Nanobody designs against a Paenibacillus transposase

The target was a transposase from Paenibacillus, possibly a single domain of it. The site combined a helical face, carrying both charged and aromatic side chains, with a largely nonpolar patch formed by neighbouring strands and loops. All structures and effects on binding here came from prediction, and none was measured.

Target sequence: MKNHIRVNGRLLQTNKKFSALKLRQKEWIASLLRSKTISLMLEHQRQLKRPEREWILQETLFAIEQKGIWIPDCEVSRYYDSKVQQYYKSFYKQQALSEDNSSSN

Starting nanobody: EVQLVESGGGLVQPGGSLRLSCAASGGLPSDAILGWFRQAPGKEREFVAAIRLSDGLAAYADSVKGRFTISADNSKNTAYLQMNSLKPEDTAVYYCAKRGIFRWGDWGQGTLVTVSS

Folding the sequences together gives this model.
């Protein structure tokens, strides 16, 4: 069957989109990417460099594989790319609020 | 189908260095991703490092950053893992793999690295 391959006895769709995942799966993957990104930004106090983002992606892809969620790597990568700037903005907004509170003291 | 063969493992003292090789049979896609994993006795296999052959972009686990360097020689279809400042905690069987559409696959047989005084 076109757009399918067999992996460990399972017939998997090779053109499956991120949007076709179950809601719980999408939310779990999103939470992993977000939490790993924010955690590493807290450590470095800056936007992540390309190798750091690639590491987060690879760790997330391995976790997805271990949980038995079958989605093409390119779909997760595309999703991450679409969200990473939002994660940066959220981080800096939090930092600005914290600095304002400290300064007012 | 691609076959991966690891080499370069051995016994070294803490603080020592080793260089692992992962040779691929046949041609690899120009954008292939090769990676190193390790498995210590009684533990789960864990990610160590990966490299994208098209542009040399590398990724590392936190536990090896600054000590390990992954590289590739595309003319030889070979990836290398330079391991410096080795610790007893680095003792494991090291495996090479290729990233497929959904998962790491084409696993090699592994090469043993033992770090002991």
């Amino acid at each position: 069957m076109k757009n399918h391959i067999r992996v460990n006895g399972r017939l998997l769709q090779t053109n499956k989109k991120f949007s076709a995942l179950k809601l719980r799966q999408k939310e779990w993957i999103a939470s992993l990417l977000r939490s790993k990104t924010i955690s590493l930004m807290l450590e470095h106090q800056r936007q992540l460099k390309r190798p750091e983002r690639e590491w987060i992606l690879q760790e997330t892809l391995f976790a997805i594989e271990q949980k038995g969620i079958w989605i093409p790597d390119c779909e997760v990568s595309r999703y991450y790319d679409s969200k990473v700037q939002q994660y940066y903005k959220s981080f800096y907004k939090q930092q600005a609020l914290s600095e304002d509170n400290s300064s007012s003291n | 189908e691609v076959q991966l063969v690891e080499s370069g493992g051995g016994l070294v003292q803490p603080g020592g260095s080793l260089r692992l090789s992962c040779a691929a049979s046949g041609g690899l896609p120009s954008d292939a991703i090769l990676g190193w994993f390790r498995q210590a006795p009684g533990k789960e296999r864990e990610f160590v490092a990966a490299i994208r052959l098209s542009d040399g972009l590398a990724a590392y686990a936190d536990s090896v950053k600054g000590r390990f360097t992954i590289s590739a020689d595309n003319s030889k279809n070979t990836a290398y893992l330079q391991m410096n400042s080795l610790k007893p905690e680095d003792t494991a069987v090291y495996y090479c793999a290729k990233r497929g559409i959904f998962r790491w696959g084409d696993w090699g047989q592994g090469t043993l690295v033992t770090v002991s005084s």

Numbering runs sequentially along each chain, with no antibody scheme. The nanobody's CDR2 lay by target R50, P51 and E54, its framework covered target W55 and F62, and its CDR3 reached from target E65 and D73 into the patch around W70. Every swap was made in the nanobody, on the best design so far, called the parent sequence.

The first mutant, L to Q at position 57 with F to A at position 102, lost much of the parent sequence's predicted binding strength. Binder L57 had rested on target R50, P51 and E54, and binder F102 on target I5, L12, T14, W70, I71 and P72. No reliable pose emerged, plausibly because alanine left most of the ring's space empty.

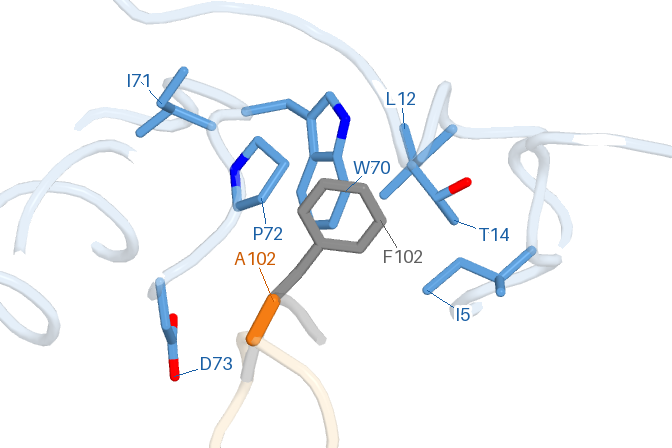
F to A at position 102 by target I5, L12 and W70, with the old side chain gray, the new one orange and target residues blue. Only one of the repeated predictions is pictured each time, with dashes for its possible hydrogen bonds; only those that persist from model to model count as bonds in the text.

R to K at position 99 with R to T at position 103 was expected to weaken the complex greatly. Binder R99 had formed salt bridges with target E65 and D73, while binder R103 lay against target V7, E65 and W70. The mutant could not be placed with confidence. Lysine keeps the charge but lacks arginine's broad, hydrogen-bonding tip, and threonine has far less reach.

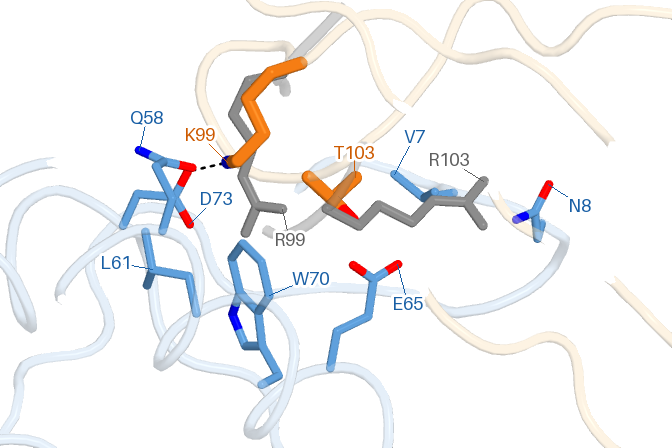
R to K at position 99 and R to T at position 103, with target V7, E65, W70 and D73.

Against the parent sequence, R to K at position 52 with D to E at position 55 likely won on binding. Binder R52 had sat near the like charge of target R50, whereas K52 formed a salt bridge with target E54. Binder E55 kept aspartate's bridge to target R50. Trading repulsion for attraction probably helped, and both swaps were carried forward.

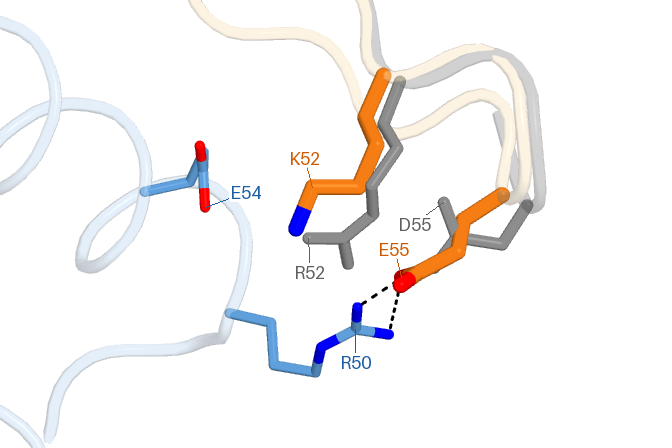
R to K at position 52 and D to E at position 55, with target R50 and E54.

The predicted effect of A to V at position 59 with F to Y at position 102 was a reduction in binding. Binder V59 added target E54 to its contact with W55. Binder Y102 reached target V7 but let go of Q13, T14, I71 and P72, and binder R103 came away from target W70. The added hydroxyl may have fitted this nonpolar patch poorly.

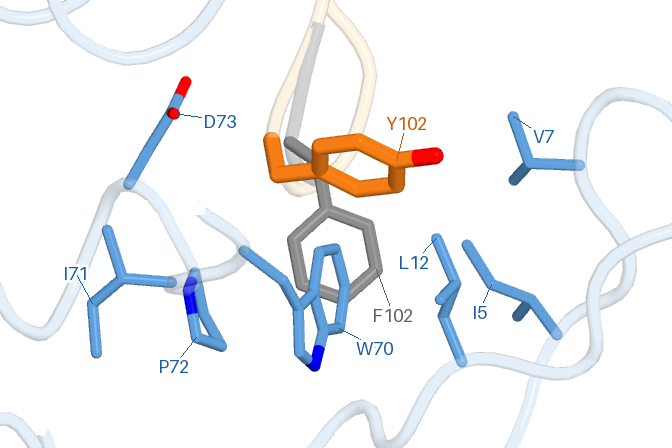
F to Y at position 102, with target I5, V7, L12 and W70.

With L to P at position 57 and G to F at position 100, the modelled interaction lost a great deal of strength. Binder L57 had covered target R50, P51 and E54, while binder G100 only grazed target D73. No dependable pose remained. Proline restricts the backbone and phenylalanine adds bulk where there was none, so either could have distorted its loop.

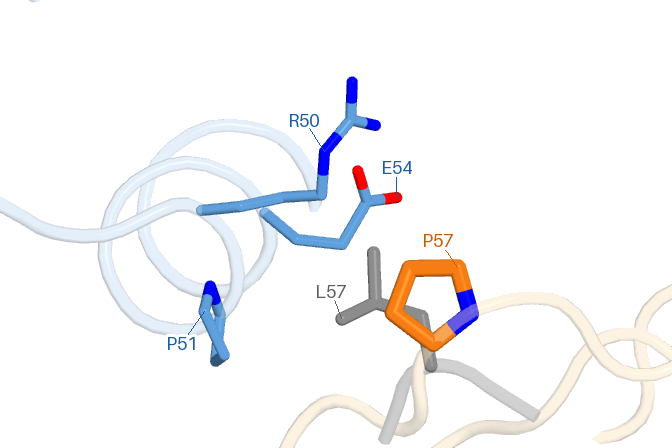
L to P at position 57, with target R50, P51 and E54.

G to N at position 100 with F to Y at position 102 was expected to leave a far weaker complex. Binder N100, like glycine, hardly met target D73. Binder Y102 held only target V7, L12 and W70, while binder I101 lost target P72 and binder R103 lost target W70. Tyrosine again appeared to seat the loop less fully than phenylalanine.

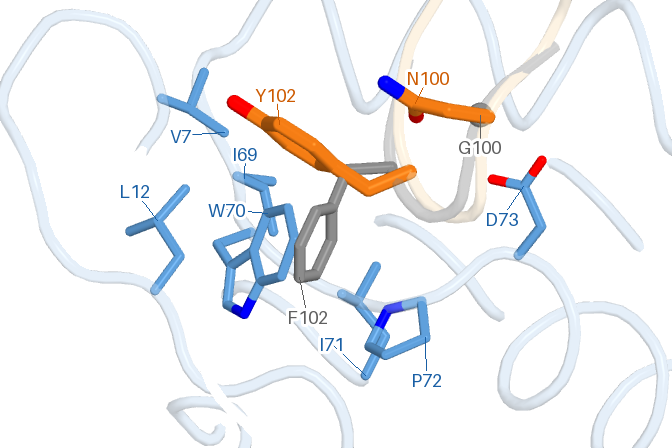
G to N at position 100 and F to Y at position 102, with target V7, L12, W70 and D73.

L to M at position 34 with W to Y at position 104 likely beat the parent sequence on binding. Neither residue at 34 touched the target steadily, and binder Y104 kept tryptophan's packing on target F62 and backbone hydrogen bond to E65. The gains came elsewhere: binder F47 met target E59 and F62, and binder R99 met target L61. The smaller ring may have let the surfaces settle closer, though methionine could have acted indirectly. Both swaps were kept.

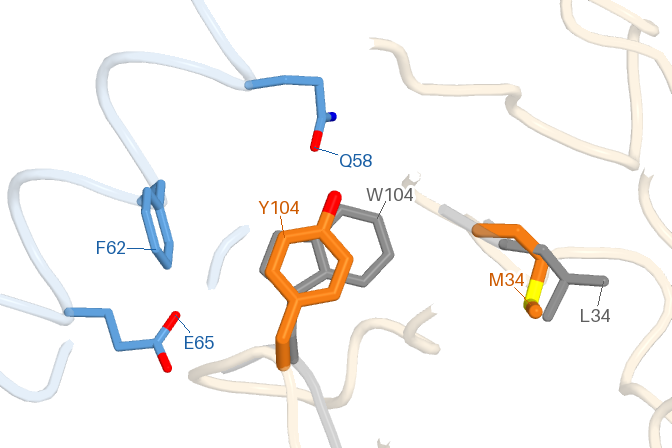
L to M at position 34 and W to Y at position 104, with target Q58, F62 and E65.

The computed effect of E to G at position 55 with R to K at position 99 was a large drop in binding, with no trustworthy pose. Glycine removed the charge that had paired with target R50. Lysine again replaced the arginine spanning target L61, E65 and D73, so salt bridges on both sides of the site were probably compromised.

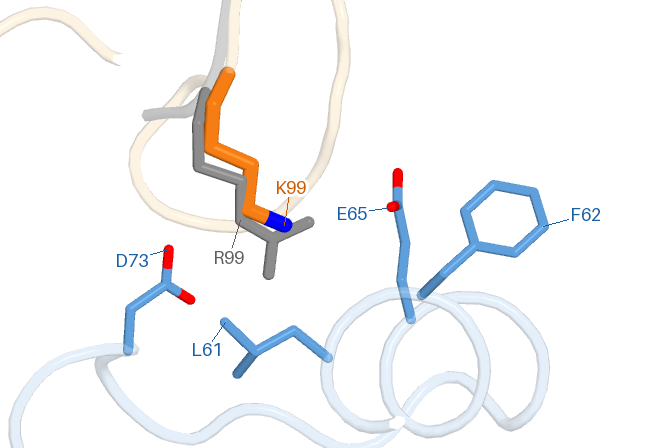
R to K at position 99, with target L61, E65 and D73.

The mutant with I to L at position 101 and Y to V at position 104 was predicted to interact much more weakly, and its pose shifted. Binder I101 had packed on target T14 and P72 and bonded backbone to backbone with D73, whereas the backbone of L101 bonded to target N8 and E65. Binder V104 left target F62 and E65 for Q66. The bridge to target R50 and packing on P51 and I5 also went, suggesting that these CDR3 positions helped orient the whole nanobody.

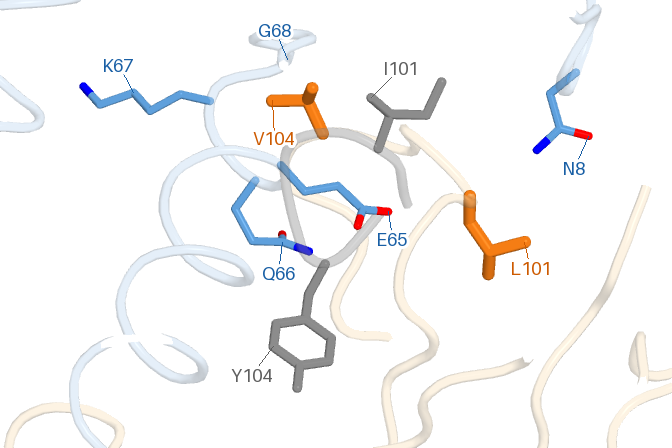
I to L at position 101 and Y to V at position 104, with target N8, E65 and Q66 and the old binder laid onto the new pose.

R to G at position 99 with R to Y at position 103 was expected to destabilize the complex severely, and its placement was uncertain. Binder R99's bridges to target E65 and D73 were impossible for glycine. Tyrosine offered a stiff, neutral ring where flexible binder R103 had lain along target V7, E65 and W70. This acidic stretch probably needed positive charge opposite it.

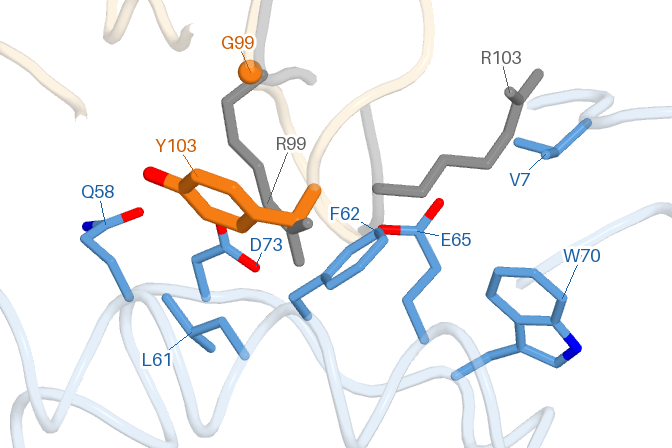
R to G at position 99 and R to Y at position 103, laid onto the earlier pose, with target V7, E65, W70 and D73.

Against the parent sequence, G to L at position 100 with Y to R at position 104 likely lost heavily on binding. No convincing pose was found. Leucine may have crowded the loop where glycine skimmed target D73, and arginine replaced the ring that had packed on target F62.

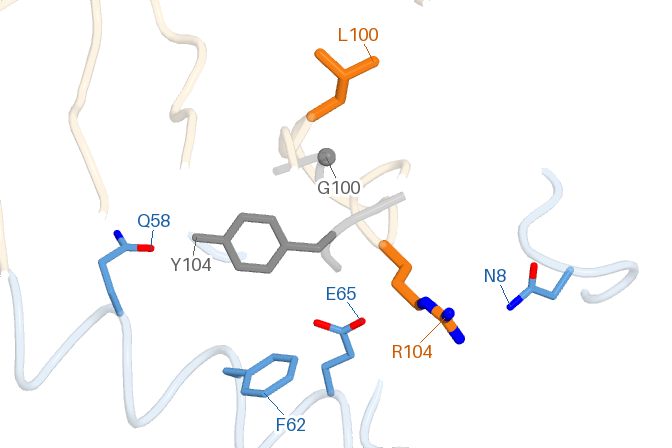
G to L at position 100 and Y to R at position 104, laid onto the earlier pose, with target F62 and E65.

The modelled effect of A to Y at position 58 with F to Q at position 102 was a steep reduction in binding. Binder A58 had brushed target P51, but Y58 made no lasting contact. Binder Q102 hydrogen-bonded to the backbone of target Q13 and kept W70 and I71, yet gave up I5, V7, L12 and P72. Binder F47 also left target E59 and F62. The polar bond seemed a poor trade for so much nonpolar packing.

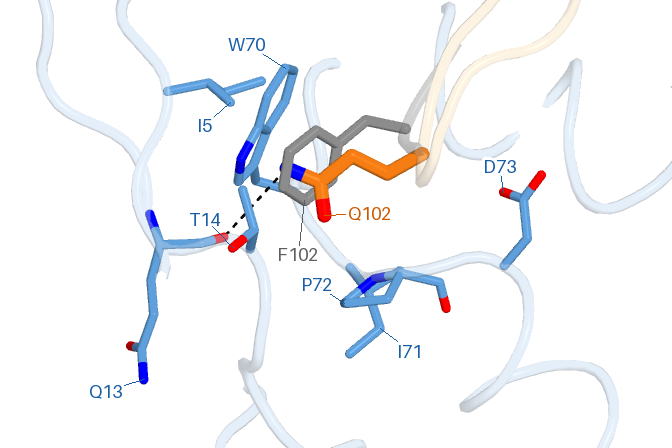
F to Q at position 102, with target I5, Q13, W70 and I71.

With I to R at position 101 and Y to F at position 104, the predicted interaction weakened sharply and no pose was well supported. Phenylalanine kept a ring for target F62, so the likelier cause was the long, charged arginine where isoleucine had fitted against target T14 and P72. The two effects were not separated.

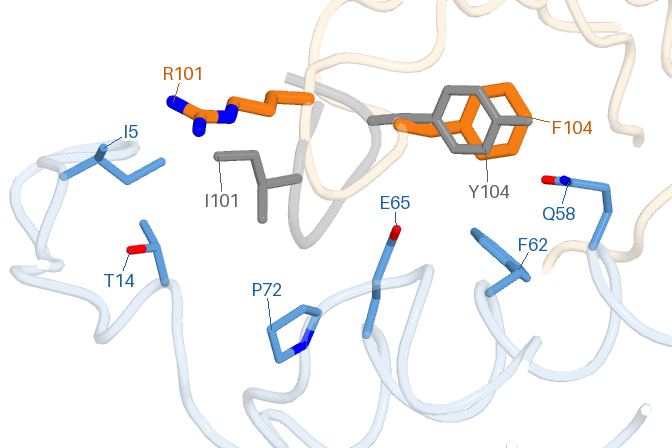
I to R at position 101 and Y to F at position 104, with target T14, F62, E65 and P72.

A to L at position 58 with Y to W at position 104 was expected to weaken the complex substantially. Binder L58 still only brushed target P51, and binder W104 kept the contacts with target F62 and E65. However, binder F47 lost target F62 and binder R99 lost target L61, both gained when tyrosine arrived. That fitted a preference for the smaller ring, but did not fully explain so large a drop.

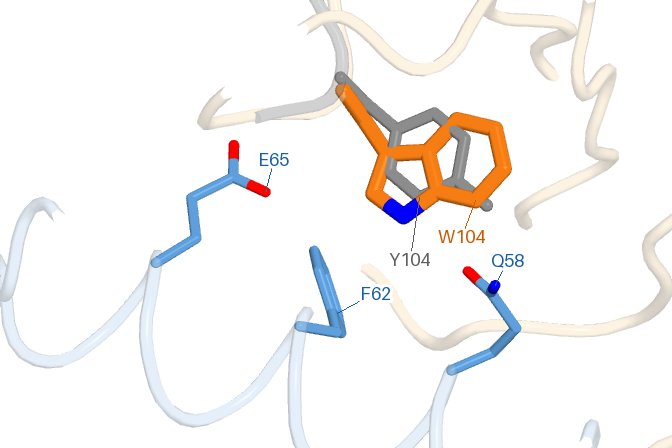
Y to W at position 104, with target Q58, F62 and E65.

L to Q at position 57 with G to D at position 100 likely lost to the parent sequence on binding. Binder Q57 still packed on target P51 and E54, and binder D100 stayed marginal to target D73, while binder F47 lost target E59. The contacts explained little, though an acid near target D73 may have been repelled.

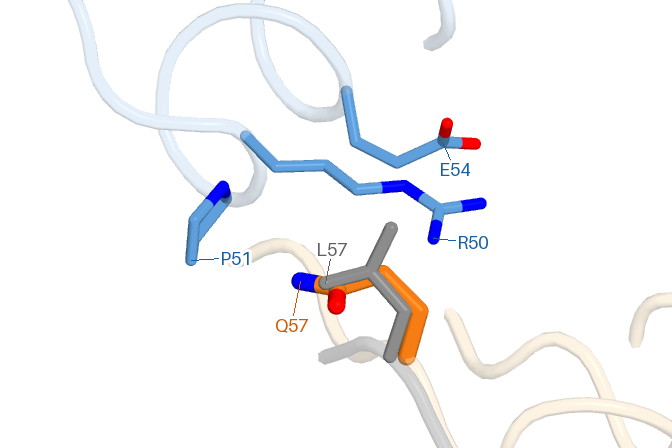
L to Q at position 57, with target R50, P51 and E54.

The computed effect of M to L at position 34 with E to D at position 55, both reversions, was weaker binding. Position 34 remained without steady contact, and binder D55 still bridged to target R50. Binder Y104 gained a hydrogen bond to target Q58, while binder F47 lost target E59. These small shifts gave no clear cause.

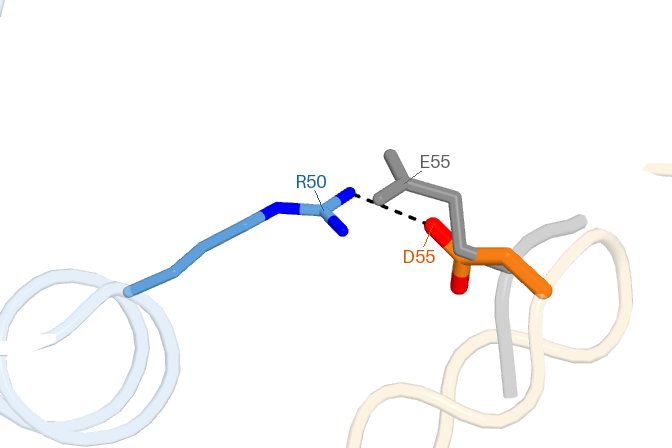
E to D at position 55, with target R50.

The interaction made with F to R at position 102 and Y to K at position 104 was predicted to lose much of its strength. Both aromatic rings became flexible, charged chains, one facing the patch around target L12 and W70 and the other facing target F62. No credible pose resulted, presumably because charges are costly to bury against such surfaces.

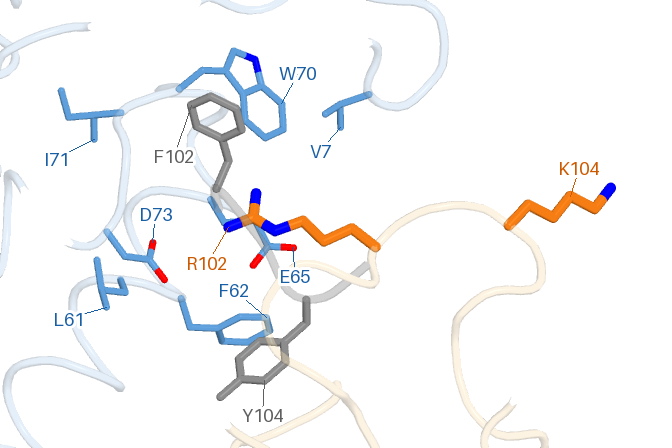
F to R at position 102 and Y to K at position 104, laid onto the earlier pose, with target V7, F62, W70 and I71.

A to N at position 59 with Y to G at position 104 was expected to make the complex much weaker, and the pose was unresolved. Asparagine put a larger, polar group where alanine had sat against target E54 and W55. Glycine removed the ring covering target F62, and either change could have been responsible.

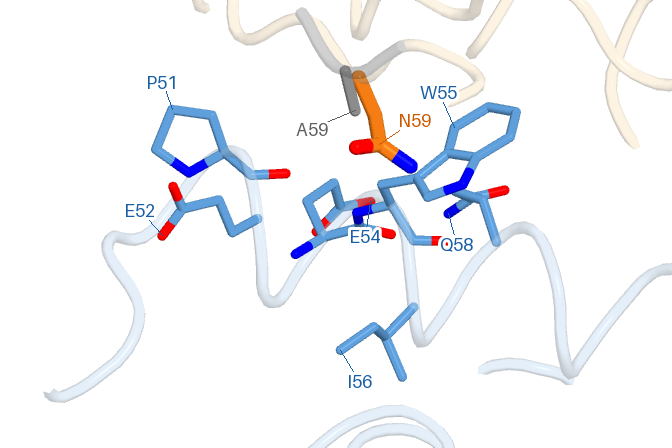
A to N at position 59, laid onto the earlier pose, with target E54 and W55.

Against the parent sequence, I to R at position 33 with L to F at position 57 likely won on binding. Binder R33 kept isoleucine's packing on target Q58 and added a salt bridge with E54. Binder F57 extended leucine's cover of target P51 and E54 to R50. Binder Y60 gained packing on target W55, although binder F47 lost target E59. The new charge pair and broader ring may both have helped, and both swaps were kept.

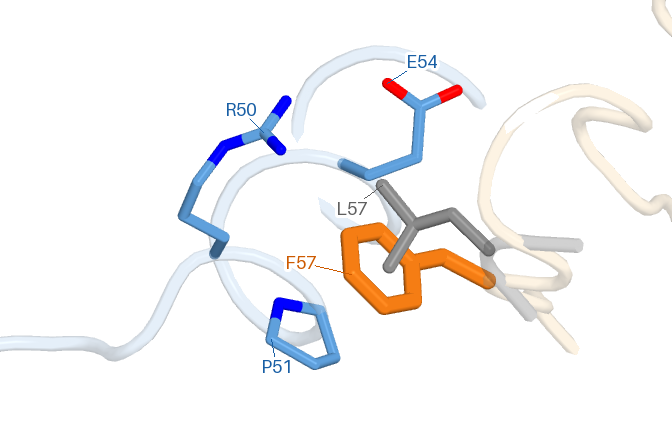
L to F at position 57, with target R50, P51 and E54.

That mutant was the best design overall, with a confidently modelled interface and predicted binding far better than at the start. It differed by R33, M34, K52, E55, F57 and Y104. With binder R33 bridging to target E54, binder K52 now simply packed against that residue.

Final nanobody: EVQLVESGGGLVQPGGSLRLSCAASGGLPSDARMGWFRQAPGKEREFVAAIKLSEGFAAYADSVKGRFTISADNSKNTAYLQMNSLKPEDTAVYYCAKRGIFRYGDWGQGTLVTVSS

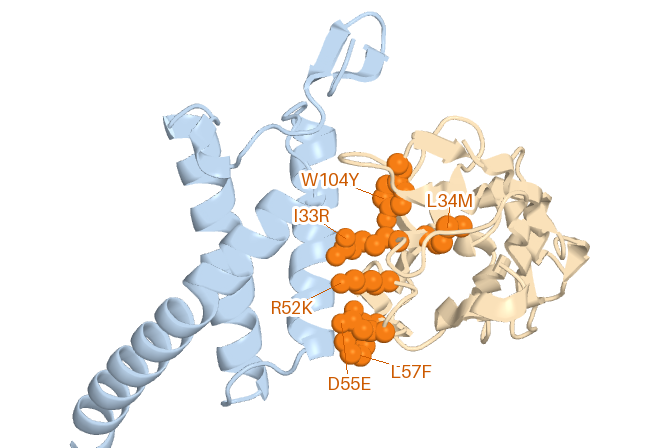
The final complex, with the target pale blue, the binder pale orange and side chains that differ from the start as orange spheres.

Because swaps always came in pairs, preferences at single positions remained inferences. The predictions favored preserving the CDR3 core: binder R99 for target E65 and D73, glycine at 100, I101 against target T14 and P72, F102 in the patch of target I5, V7, L12, W70 and I71, and R103 along target V7, E65 and W70. Target F62 suited aromatic partners, with tyrosine at binder 104 alongside binder F37 and F47. At the other end, the predictions favored an acid at binder 55 for target R50, positive charge from binder 33 and 52 near target E54, a nonpolar ring at 57 over target P51, and alanine at 58 and 59. They argued against polar or small side chains at 102, added bulk at 58 or 100, and nonaromatic residues at 104, and even conservative replacements at 99, 101 and 102 appeared only in mutants that fared worse.